The target is a bacterial ArsR family transcriptional regulator.

Target sequence: MKEKEQPMRETEARKRWVEVFSALASEPRLRIVEMLIGRTVDCQEILDELSLSQPAVSYHLGRLERAGVLVKERNGARNCYHLNEDLTGLIELLKEEVR

Starting minibinder: DGELAEIDQEFEFEGEKYDILLVGVIFEGYWLGPLIFKNKELIAFAWKRGDRLRVAPYKDSPKDKMELYRKAAKVGEEHVKKVIEERKKAAQ

Predicted starting complex, target first:
Amino acid sequence: MKEKEQPMRETEARKRWVEVFSALASEPRLRIVEMLIGRTVDCQEILDELSLSQPAVSYHLGRLERAGVLVKERNGARNCYHLNEDLTGLIELLKEEVR
Amino acid sequence: DGELAEIDQEFEFEGEKYDILLVGVIFEGYWLGPLIFKNKELIAFAWKRGDRLRVAPYKDSPKDKMELYRKAAKVGEEHVKKVIEERKKAAQ
């Protein structure tokens, strides 16, 4: 039986990191992840900080959650968000350069 | 939103092979990538804002391999430059 070794370029790791960086490719989403560094933040805080509509914020949070950049947690009647711990170091480095 | 620019390249440095996966995002003078892998593990990544190309080891990757990371990042930078140039051509 001949089984072709899958190149690194087509692995699940490649796909995941491409998704992570694609989700970070937006000024609003970078601002959201900056808010989450070292913090858990509820959705109302995000709405108050950004000059965006609730549907726009919800869209951006969905993009980040789907890519695994942030984790959603229910806290009473509201959703709270924090960074995926595996990505906090990466996000901190990116924040230093965005300024 | 920015634009995704992907490449897959093998990169050899001091007799060792690495993989470069570029995820290029180009908006307002800012982009993310490339991603540098060894043995299917992410070991470093780069980004650029303005003219400053930065590169960092990921997690506990060896910090004494910065020359490797910088050379891999320049391969990615050259690819992003091609994408930008082709975009400008298509817009004319």
């Amino acid at each position: 039986m001949k089984e072709k070794e899958q190149p690194m370029r087509e692995t699940e790791a490649r796909k995941r990191w491409v998704e992570v960086f694609s989700a970070l490719a937006s000024e609003p989403r970078l601002r959201i992840v900056e808010m989450l560094i070292g913090r858990t933040v509820d959705c109302q805080e995000i709405l108050d900080e950004l000059s965006l509509s609730q549907p726009a914020v919800s869209y951006h949070l969905g993009r980040l959650e789907r890519a695994g950049v942030l984790v959603k947690e229910r806290n009473g009647a509201r959703n709270c968000y924090h960074l995926n711990e595996d990505l906090t170091g990466l996000i901190e480095l990116l924040k230093e350069e965005v300024r | 939103d920015g634009e995704l620019a992907e490449i897959d390249q093998e990169f050899e440095f001091e007799g060792e092979k690495y993989d470069i996966l570029l995820v290029g995002v180009i908006f307002e003078g800012y982009w993310l990538g490339p991603l540098i892998f060894k043995n299917k593990e992410l070991i470093a990544f780069a980004w650029k804002r303005g003219d400053r190309l930065r590169v960092a080891p990921y997690k506990d990757s060896p910090k004494d391999k910065m020359e490797l990371y910088r050379k891999a990042a320049k391969v990615g930078e050259e690819h992003v430059k091609k994408v930008i140039e082709e975009r400008k051509k298509a817009a004319q």

All structures and binding effects described here come from computation rather than measurement.

The first design is Glu10Lys/Val25Phe. In the starting binder, which is the initial reference, Glu10 on strand 1 has no steady target contact, and Val25 on strand 2 rests against target Ala25. Computed binding is essentially unaltered. Neither new side chain holds a contact, which suggests that the valine's packing is dispensable. Neither substitution is kept.

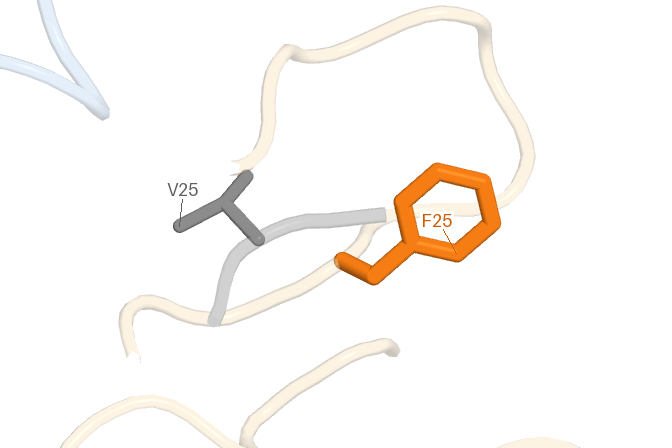
Val25Phe, with the old binder laid onto the new pose and no target residue near enough to draw; close-ups show old side chains gray, new ones orange and target residues blue. Dashes in these pictures mark polar contacts in a single prediction; the discussion ignores those that don't recur across predictions.

Glu6Trp/Lys59Asp changes two charged binder residues. Glu6 on strand 1 forms a salt bridge with target Arg14 and touches target Val18, while loop residue Lys59 pairs with target Asp86. The variant is predicted to perform worse than the reference and is dropped. It cannot be placed reliably on the target, plausibly because both salt bridges are removed and Asp59 would face another acid.

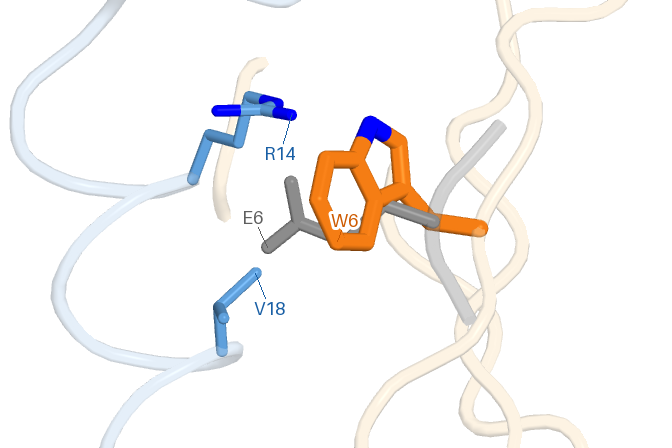
Glu6Trp laid onto the earlier design's pose, with target Arg14 and Val18.

Glu6Trp/Arg49Asn combines the same strand 1 substitution with one on strand 4, where Arg49 hydrogen-bonds to the backbone of target Glu97 and Val98. The model expects binding to fall, and the reference stands. The pose is again uncertain. Suspicion falls on the shared Glu6Trp, although asparagine may also be too short to replace the arginine's hydrogen bonds.

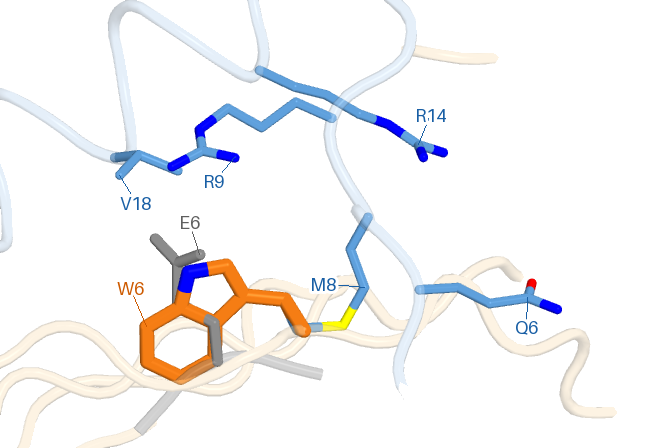
Glu6Trp with target Gln6, Met8, Arg9, Arg14 and Val18.

Glu10Arg/Asp19Gly replaces the binder's noncontacting Glu10 and its Asp19, which lies against target Met8 from strand 2. Taken together, the substitutions appear to disfavor modelled binding and are set aside. No dependable pose emerges. Glycine may loosen the strand as well as remove a contact, but its effect is not isolated.

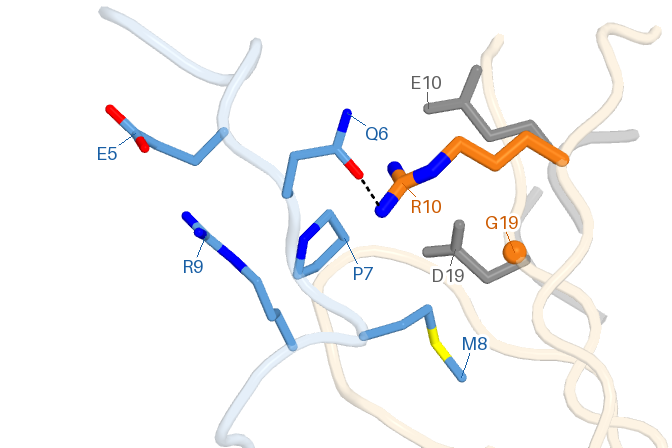
Glu10Arg/Asp19Gly with target residues Glu5 through Arg9.

In Tyr30Ile/Tyr58Phe, the binder exchanges two tyrosines. Tyr30 on strand 3 grazes target Leu30 and Leu94; loop residue Tyr58 packs against target Trp17 and hydrogen-bonds to the backbone of target Asp86. Predicted affinity goes down, so both tyrosines stay. The new contacts are uncertain, but phenylalanine's lack of a hydrogen-bonding hydroxyl is one possible cause.

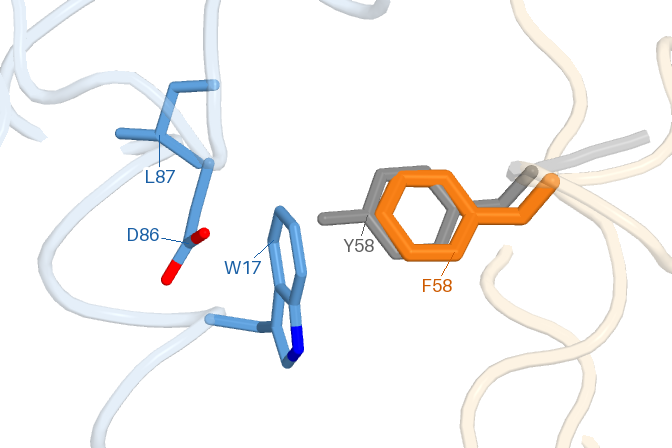
Tyr58Phe with target Trp17, Asp86 and Leu87.

Val25Asn/Phe45Trp alters the valine beside target Ala25 and the strand 4 phenylalanine that meets target Leu90 and Leu93. The calculation gives about the same binding, and the reference is retained. Trp45 keeps target Leu90, while Asn25 has no steady partner. Binder Gly2 and Phe27 lose their contacts with target Ala25, perhaps offset by a new hydrogen bond from binder Lys40 to the backbone of target Gln6.

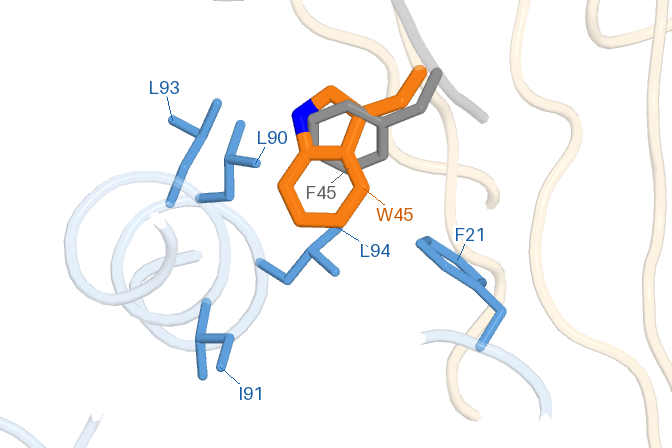
Phe45Trp with target Phe21, Leu90, Ile91, Leu93 and Leu94.

Next comes Leu21Ile/Leu32Ser. Binder Leu21 on strand 2 touches target Arg14, and Leu32 on strand 3 sits against target Phe21 and Leu24. The variant is predicted to perform on par with the reference and is not adopted. Ile21 meets target Met8, and Ser32 only brushes target Phe21. New contacts may compensate: binder Trp47 reaches target Leu30, and binder Arg49 pairs with target Glu27.

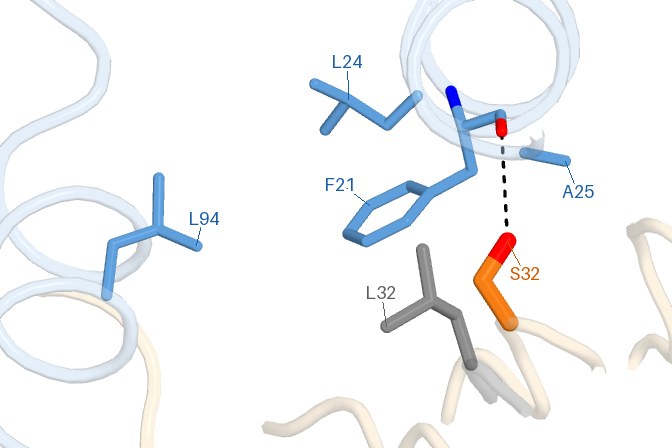
Leu32Ser with target Phe21, Leu24, Ala25 and Leu94.

Leu32Trp/Phe37Leu enlarges that same strand 3 leucine and shrinks Phe37, which contacts target Met8 and Trp17 from farther along the strand. The model expects binding to hold, leaving the reference unchanged. Trp32 spans target Phe21, Leu30 and Leu94, whereas Leu37 makes no lasting contact. Hydrophobic packing gained at one end may balance that lost at the other.

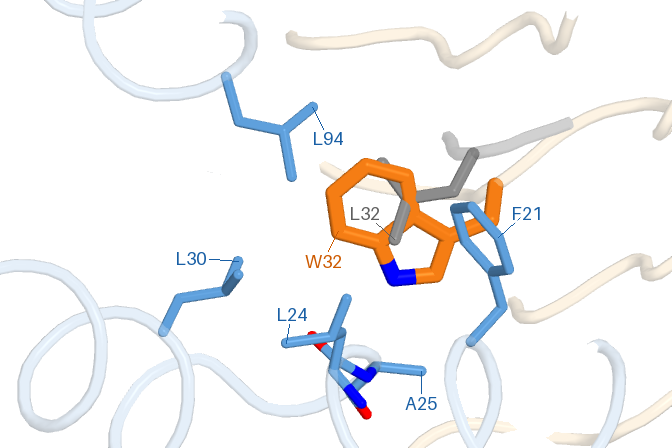
Leu32Trp with target Phe21, Leu24, Ala25, Leu30 and Leu94.

Leu32Lys/Leu42Phe changes the leucine facing target Phe21 and Leu24, along with Leu42 on strand 4, which touches target Trp17. As a pair, these appear to disfavor predicted binding and are discarded. The model finds no reliable pose. Since position 32 accommodates serine and tryptophan in other designs, burying a charge is a likelier problem than size, though Phe42 could also crowd the target.

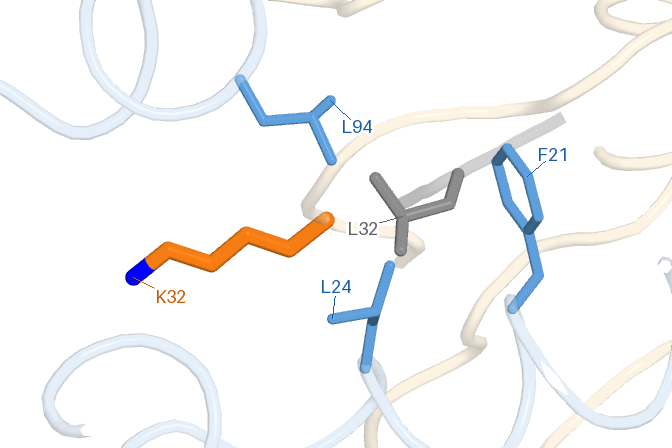
Leu32Lys laid onto the earlier design's pose, with target Phe21, Leu24 and Leu94.

Lys40Glu/Arg70Glu reverses two binder charges. Loop residue Lys40 lightly touches target Met8 and Ala13, and Arg70 on the helix has no steady target contact. Predicted affinity stays about the same, and neither substitution is carried forward. Glu40 gains a salt bridge with target Arg14, which may add little because it is exposed to water.

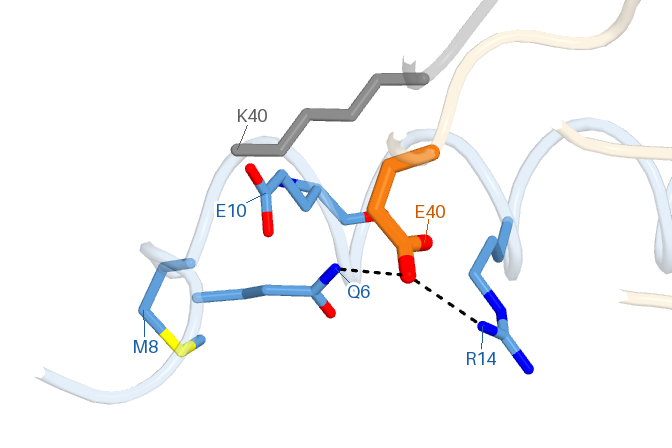
Lys40Glu with target Gln6, Met8, Glu10 and Arg14.

Arg49Tyr/Arg54Phe puts aromatic rings in place of two binder arginines. Arg49 bonds to the backbone of target Glu97 and Val98, and Arg54 on strand 5 forms a salt bridge with that same glutamate. Computed binding is weaker, so the arginines remain. The variant has no trustworthy pose; the rings probably cannot supply the charge and flexible hydrogen bonding that suit this acidic stretch.

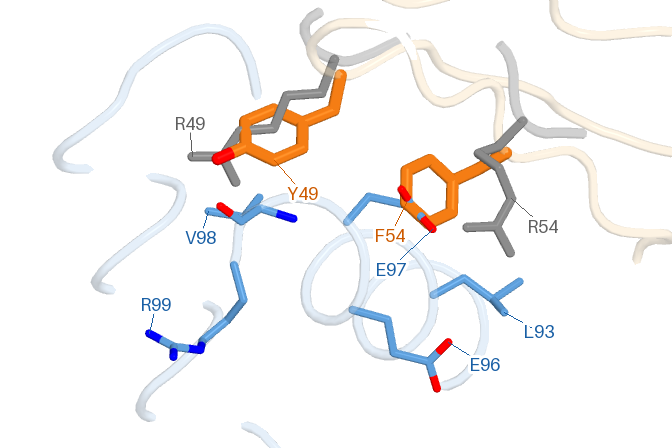
Arg49Tyr/Arg54Phe laid onto the earlier design's pose, with target Leu93 and Glu96 through Arg99.

Glu28Gln/Lys40Ile involves two binder loops: Glu28 lies near the like-charged target Glu27, and Lys40 skims target Met8 and Ala13. In the model, the variant performs on par with the reference, which stays. Gln28 removes the repulsion and Ile40 packs against target Ala13. Losses may cancel these gains, as binder Asp1 parts from target Arg63 and binder Phe45 from target Leu93.

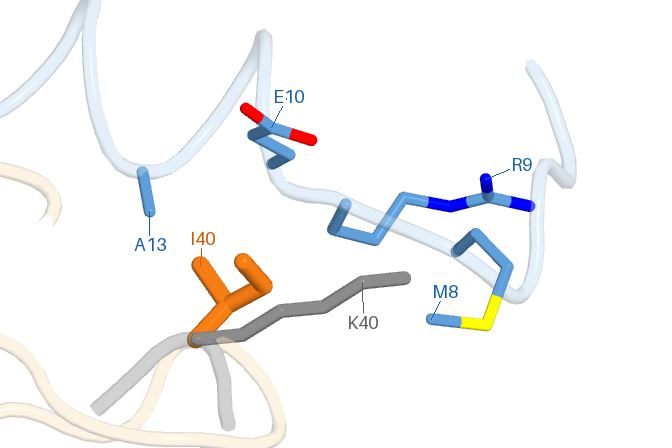
Lys40Ile with target Met8, Arg9, Glu10 and Ala13.

Leu21Gln/Leu35Val replaces the leucine beside target Arg14 and the strand 3 leucine that contacts target Trp17 and Phe21. Binding is expected to hold, and the pair is not kept. Gln21 only grazes the arginine and Val35 has no steady contact. Binder Phe45 now reaches target Trp17, possibly making up for the lost packing.

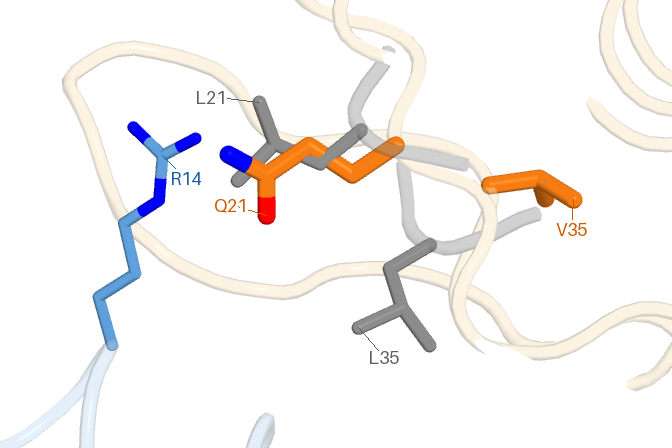
Leu21Gln/Leu35Val, with the old binder laid onto the new pose and target Arg14 drawn.

Pro34Val/Glu41Pro removes a proline from strand 3 and introduces one in the following loop. Neither original residue has a steady target contact. Together, the substitutions appear to favor predicted binding by a large margin, and this design becomes the reference.

The pose shifts, and Val34 packs against target Trp17 and Phe21. Binder Val23 and Ile36 also gain target Trp17, and binder Leu4 gains target Phe21, while binder Asp1 loses its salt bridges with target Arg29 and Arg63. Valine suits a strand and restores the backbone NH that proline lacks, so a more regular sheet may fit the two aromatic rings better. Pro41 makes no steady contact but could stiffen its loop, and the credit cannot be divided.

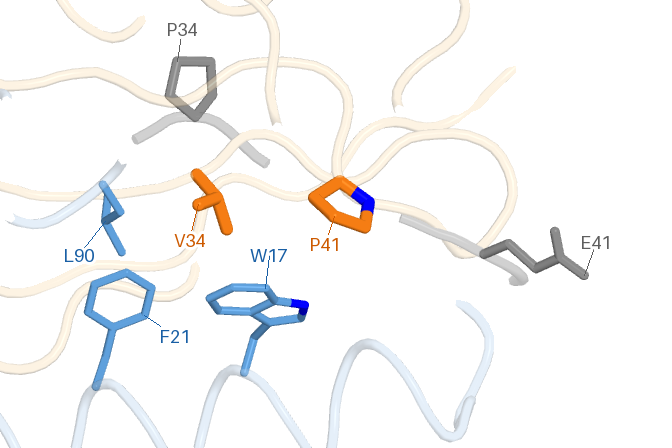
Pro34Val/Glu41Pro, with the old binder laid onto the new pose and target Trp17, Phe21 and Leu90 drawn.

Gly2Ala/Ile36Trp starts from this reference, where loop residue Gly2 makes a backbone-to-backbone hydrogen bond with target Ala25 and Ile36 on strand 3 lies against target Trp17. Predicted affinity goes down sharply, and the design is dropped. Ala2 loses the hydrogen bond, and Trp36 meets target Glu10 and Ala13 instead of Trp17. The loop may need glycine's flexibility, or tryptophan may be too bulky for the isoleucine's place.

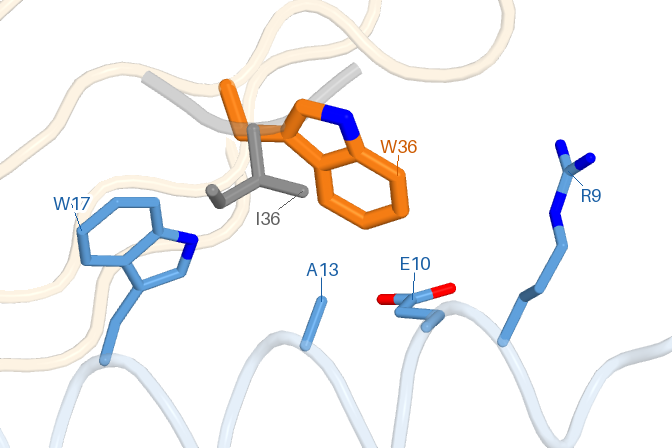
Ile36Trp with target Arg9, Glu10, Ala13 and Trp17.

Ile36Leu/Trp47Ala changes the same isoleucine and Trp47 on strand 4, which has no steady target contact in the current pose. Computed binding is tighter, and both substitutions join the reference. Leu36 keeps the contact with target Trp17, Ala47 packs against target Leu93, and binder Arg49 gains a hydrogen bond to the backbone of target Leu94. Removing an idle, bulky ring may let strand 4 settle closer, although leucine's different shape could contribute too.

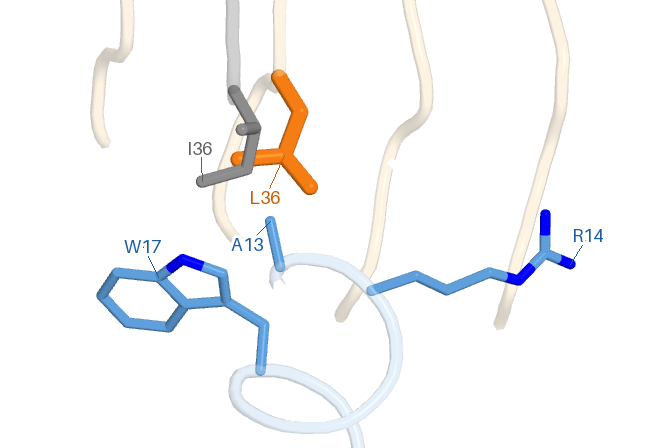
Ile36Leu with target Ala13, Arg14 and Trp17.

Val34Ala/Tyr58Phe trims two binder side chains. Val34 contacts target Trp17 and Phe21, and Tyr58 rests on target Trp17 and Asp86. The variant is predicted to perform far worse than the reference and is not kept. In a shifted pose, Ala34 retains only target Phe21, and Phe58 trades target Asp86 for Leu87. Binder Phe27 and Tyr30 also lose contacts with target Glu27. Thinner packing at position 34 is a plausible cause, but Tyr58Phe appears in an earlier weakened design too.

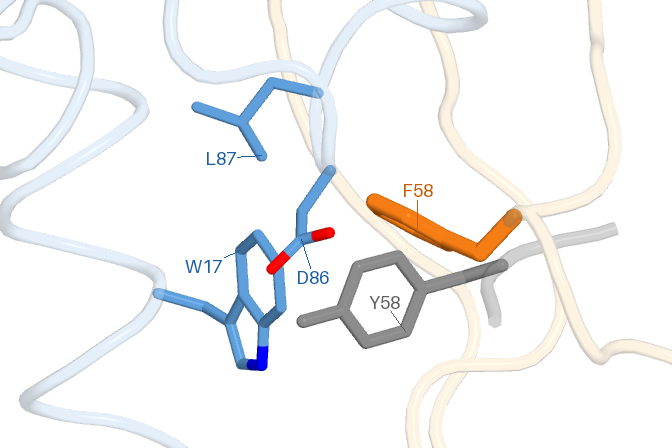
Tyr58Phe with target Trp17, Asp86 and Leu87.

Phe45Val/Lys59Asp replaces the ring that covers target Trp17, Gly89 and Leu90, and the lysine paired with target Asp86. The model expects binding to fall, so the reference stands. The binder shifts, Val45 merely brushes target Leu93, and Asp59 has no steady partner. Lost hydrophobic bulk and charge repulsion are both reasonable explanations, the latter consistent with the earlier Lys59Asp design.

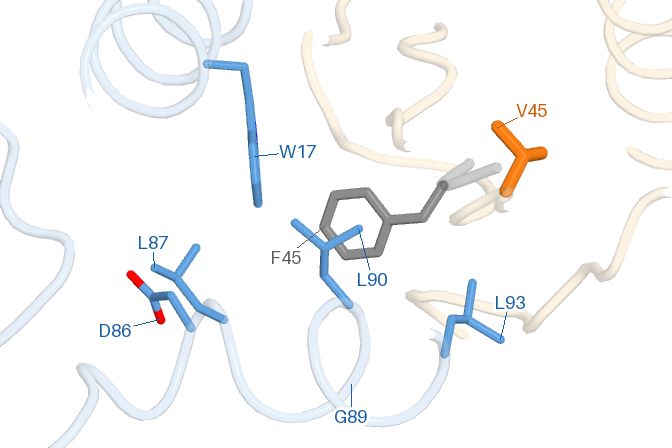
Phe45Val with target Trp17, Asp86, Leu87, Gly89, Leu90 and Leu93.

In Gly24Ser/Lys38Glu, the strand 2 glycine starts in faint contact with target Phe21, and the loop lysine in a salt bridge with target Glu10. Taken together, the substitutions appear to disfavor predicted binding strongly, and neither is kept. The pose shifts, with Ser24 still only grazing target Phe21 and Glu38 just reaching target Met8. Binder Phe45 loses target Trp17. Charge reversal probably explains the broken salt bridge, though serine could also disturb the sheet.

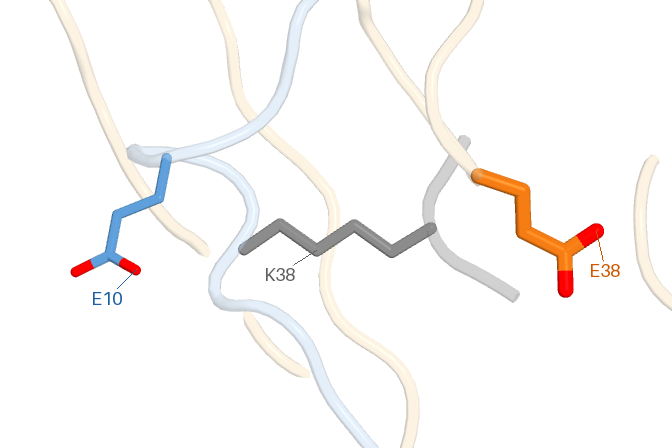
Lys38Glu with target Glu10.

The best design overall is Pro34Val/Ile36Leu/Glu41Pro/Trp47Ala, which has a confidently modelled interface and is predicted to bind far better than the start.

Final sequence: DGELAEIDQEFEFEGEKYDILLVGVIFEGYWLGVLLFKNKPLIAFAAKRGDRLRVAPYKDSPKDKMELYRKAAKVGEEHVKKVIEERKKAAQ

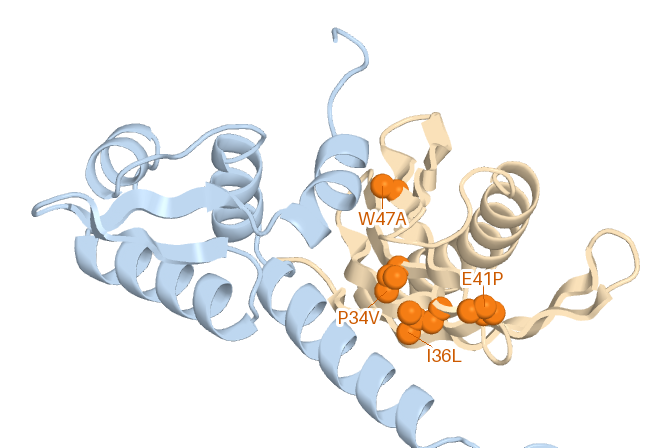
The final complex, with the target pale blue, the binder pale orange and side chains that differ from the start as orange spheres.

The predictions favor a binder whose sheet lays medium-sized hydrophobic side chains over target Trp17 and Phe21. Binder Leu4, Val23, Leu32, Val34 and Leu36 supply much of that surface, with the rings of Phe45 and Tyr58 also meeting target Trp17. A small residue at binder position 47 fits against target Leu93, and binder Phe27 and Tyr30 cover the region around target Glu27 and Leu30.

Around this core, the predictions favor complementary charges: binder Glu6 for target Arg14, Lys38 for target Glu10, Arg49 for target Glu34 and Lys59 for target Asp86. Binder Gly2, Arg49 and Arg54 add hydrogen bonds to the target backbone. Because every substitution comes paired with another, the cautions for single positions are inferences. They argue against proline or alanine at binder position 34, tryptophan at 6 or 36, lysine at 32, reversed charges at 38 or 59, removal of the Tyr58 hydroxyl, and aromatic rings in place of Arg49 and Arg54.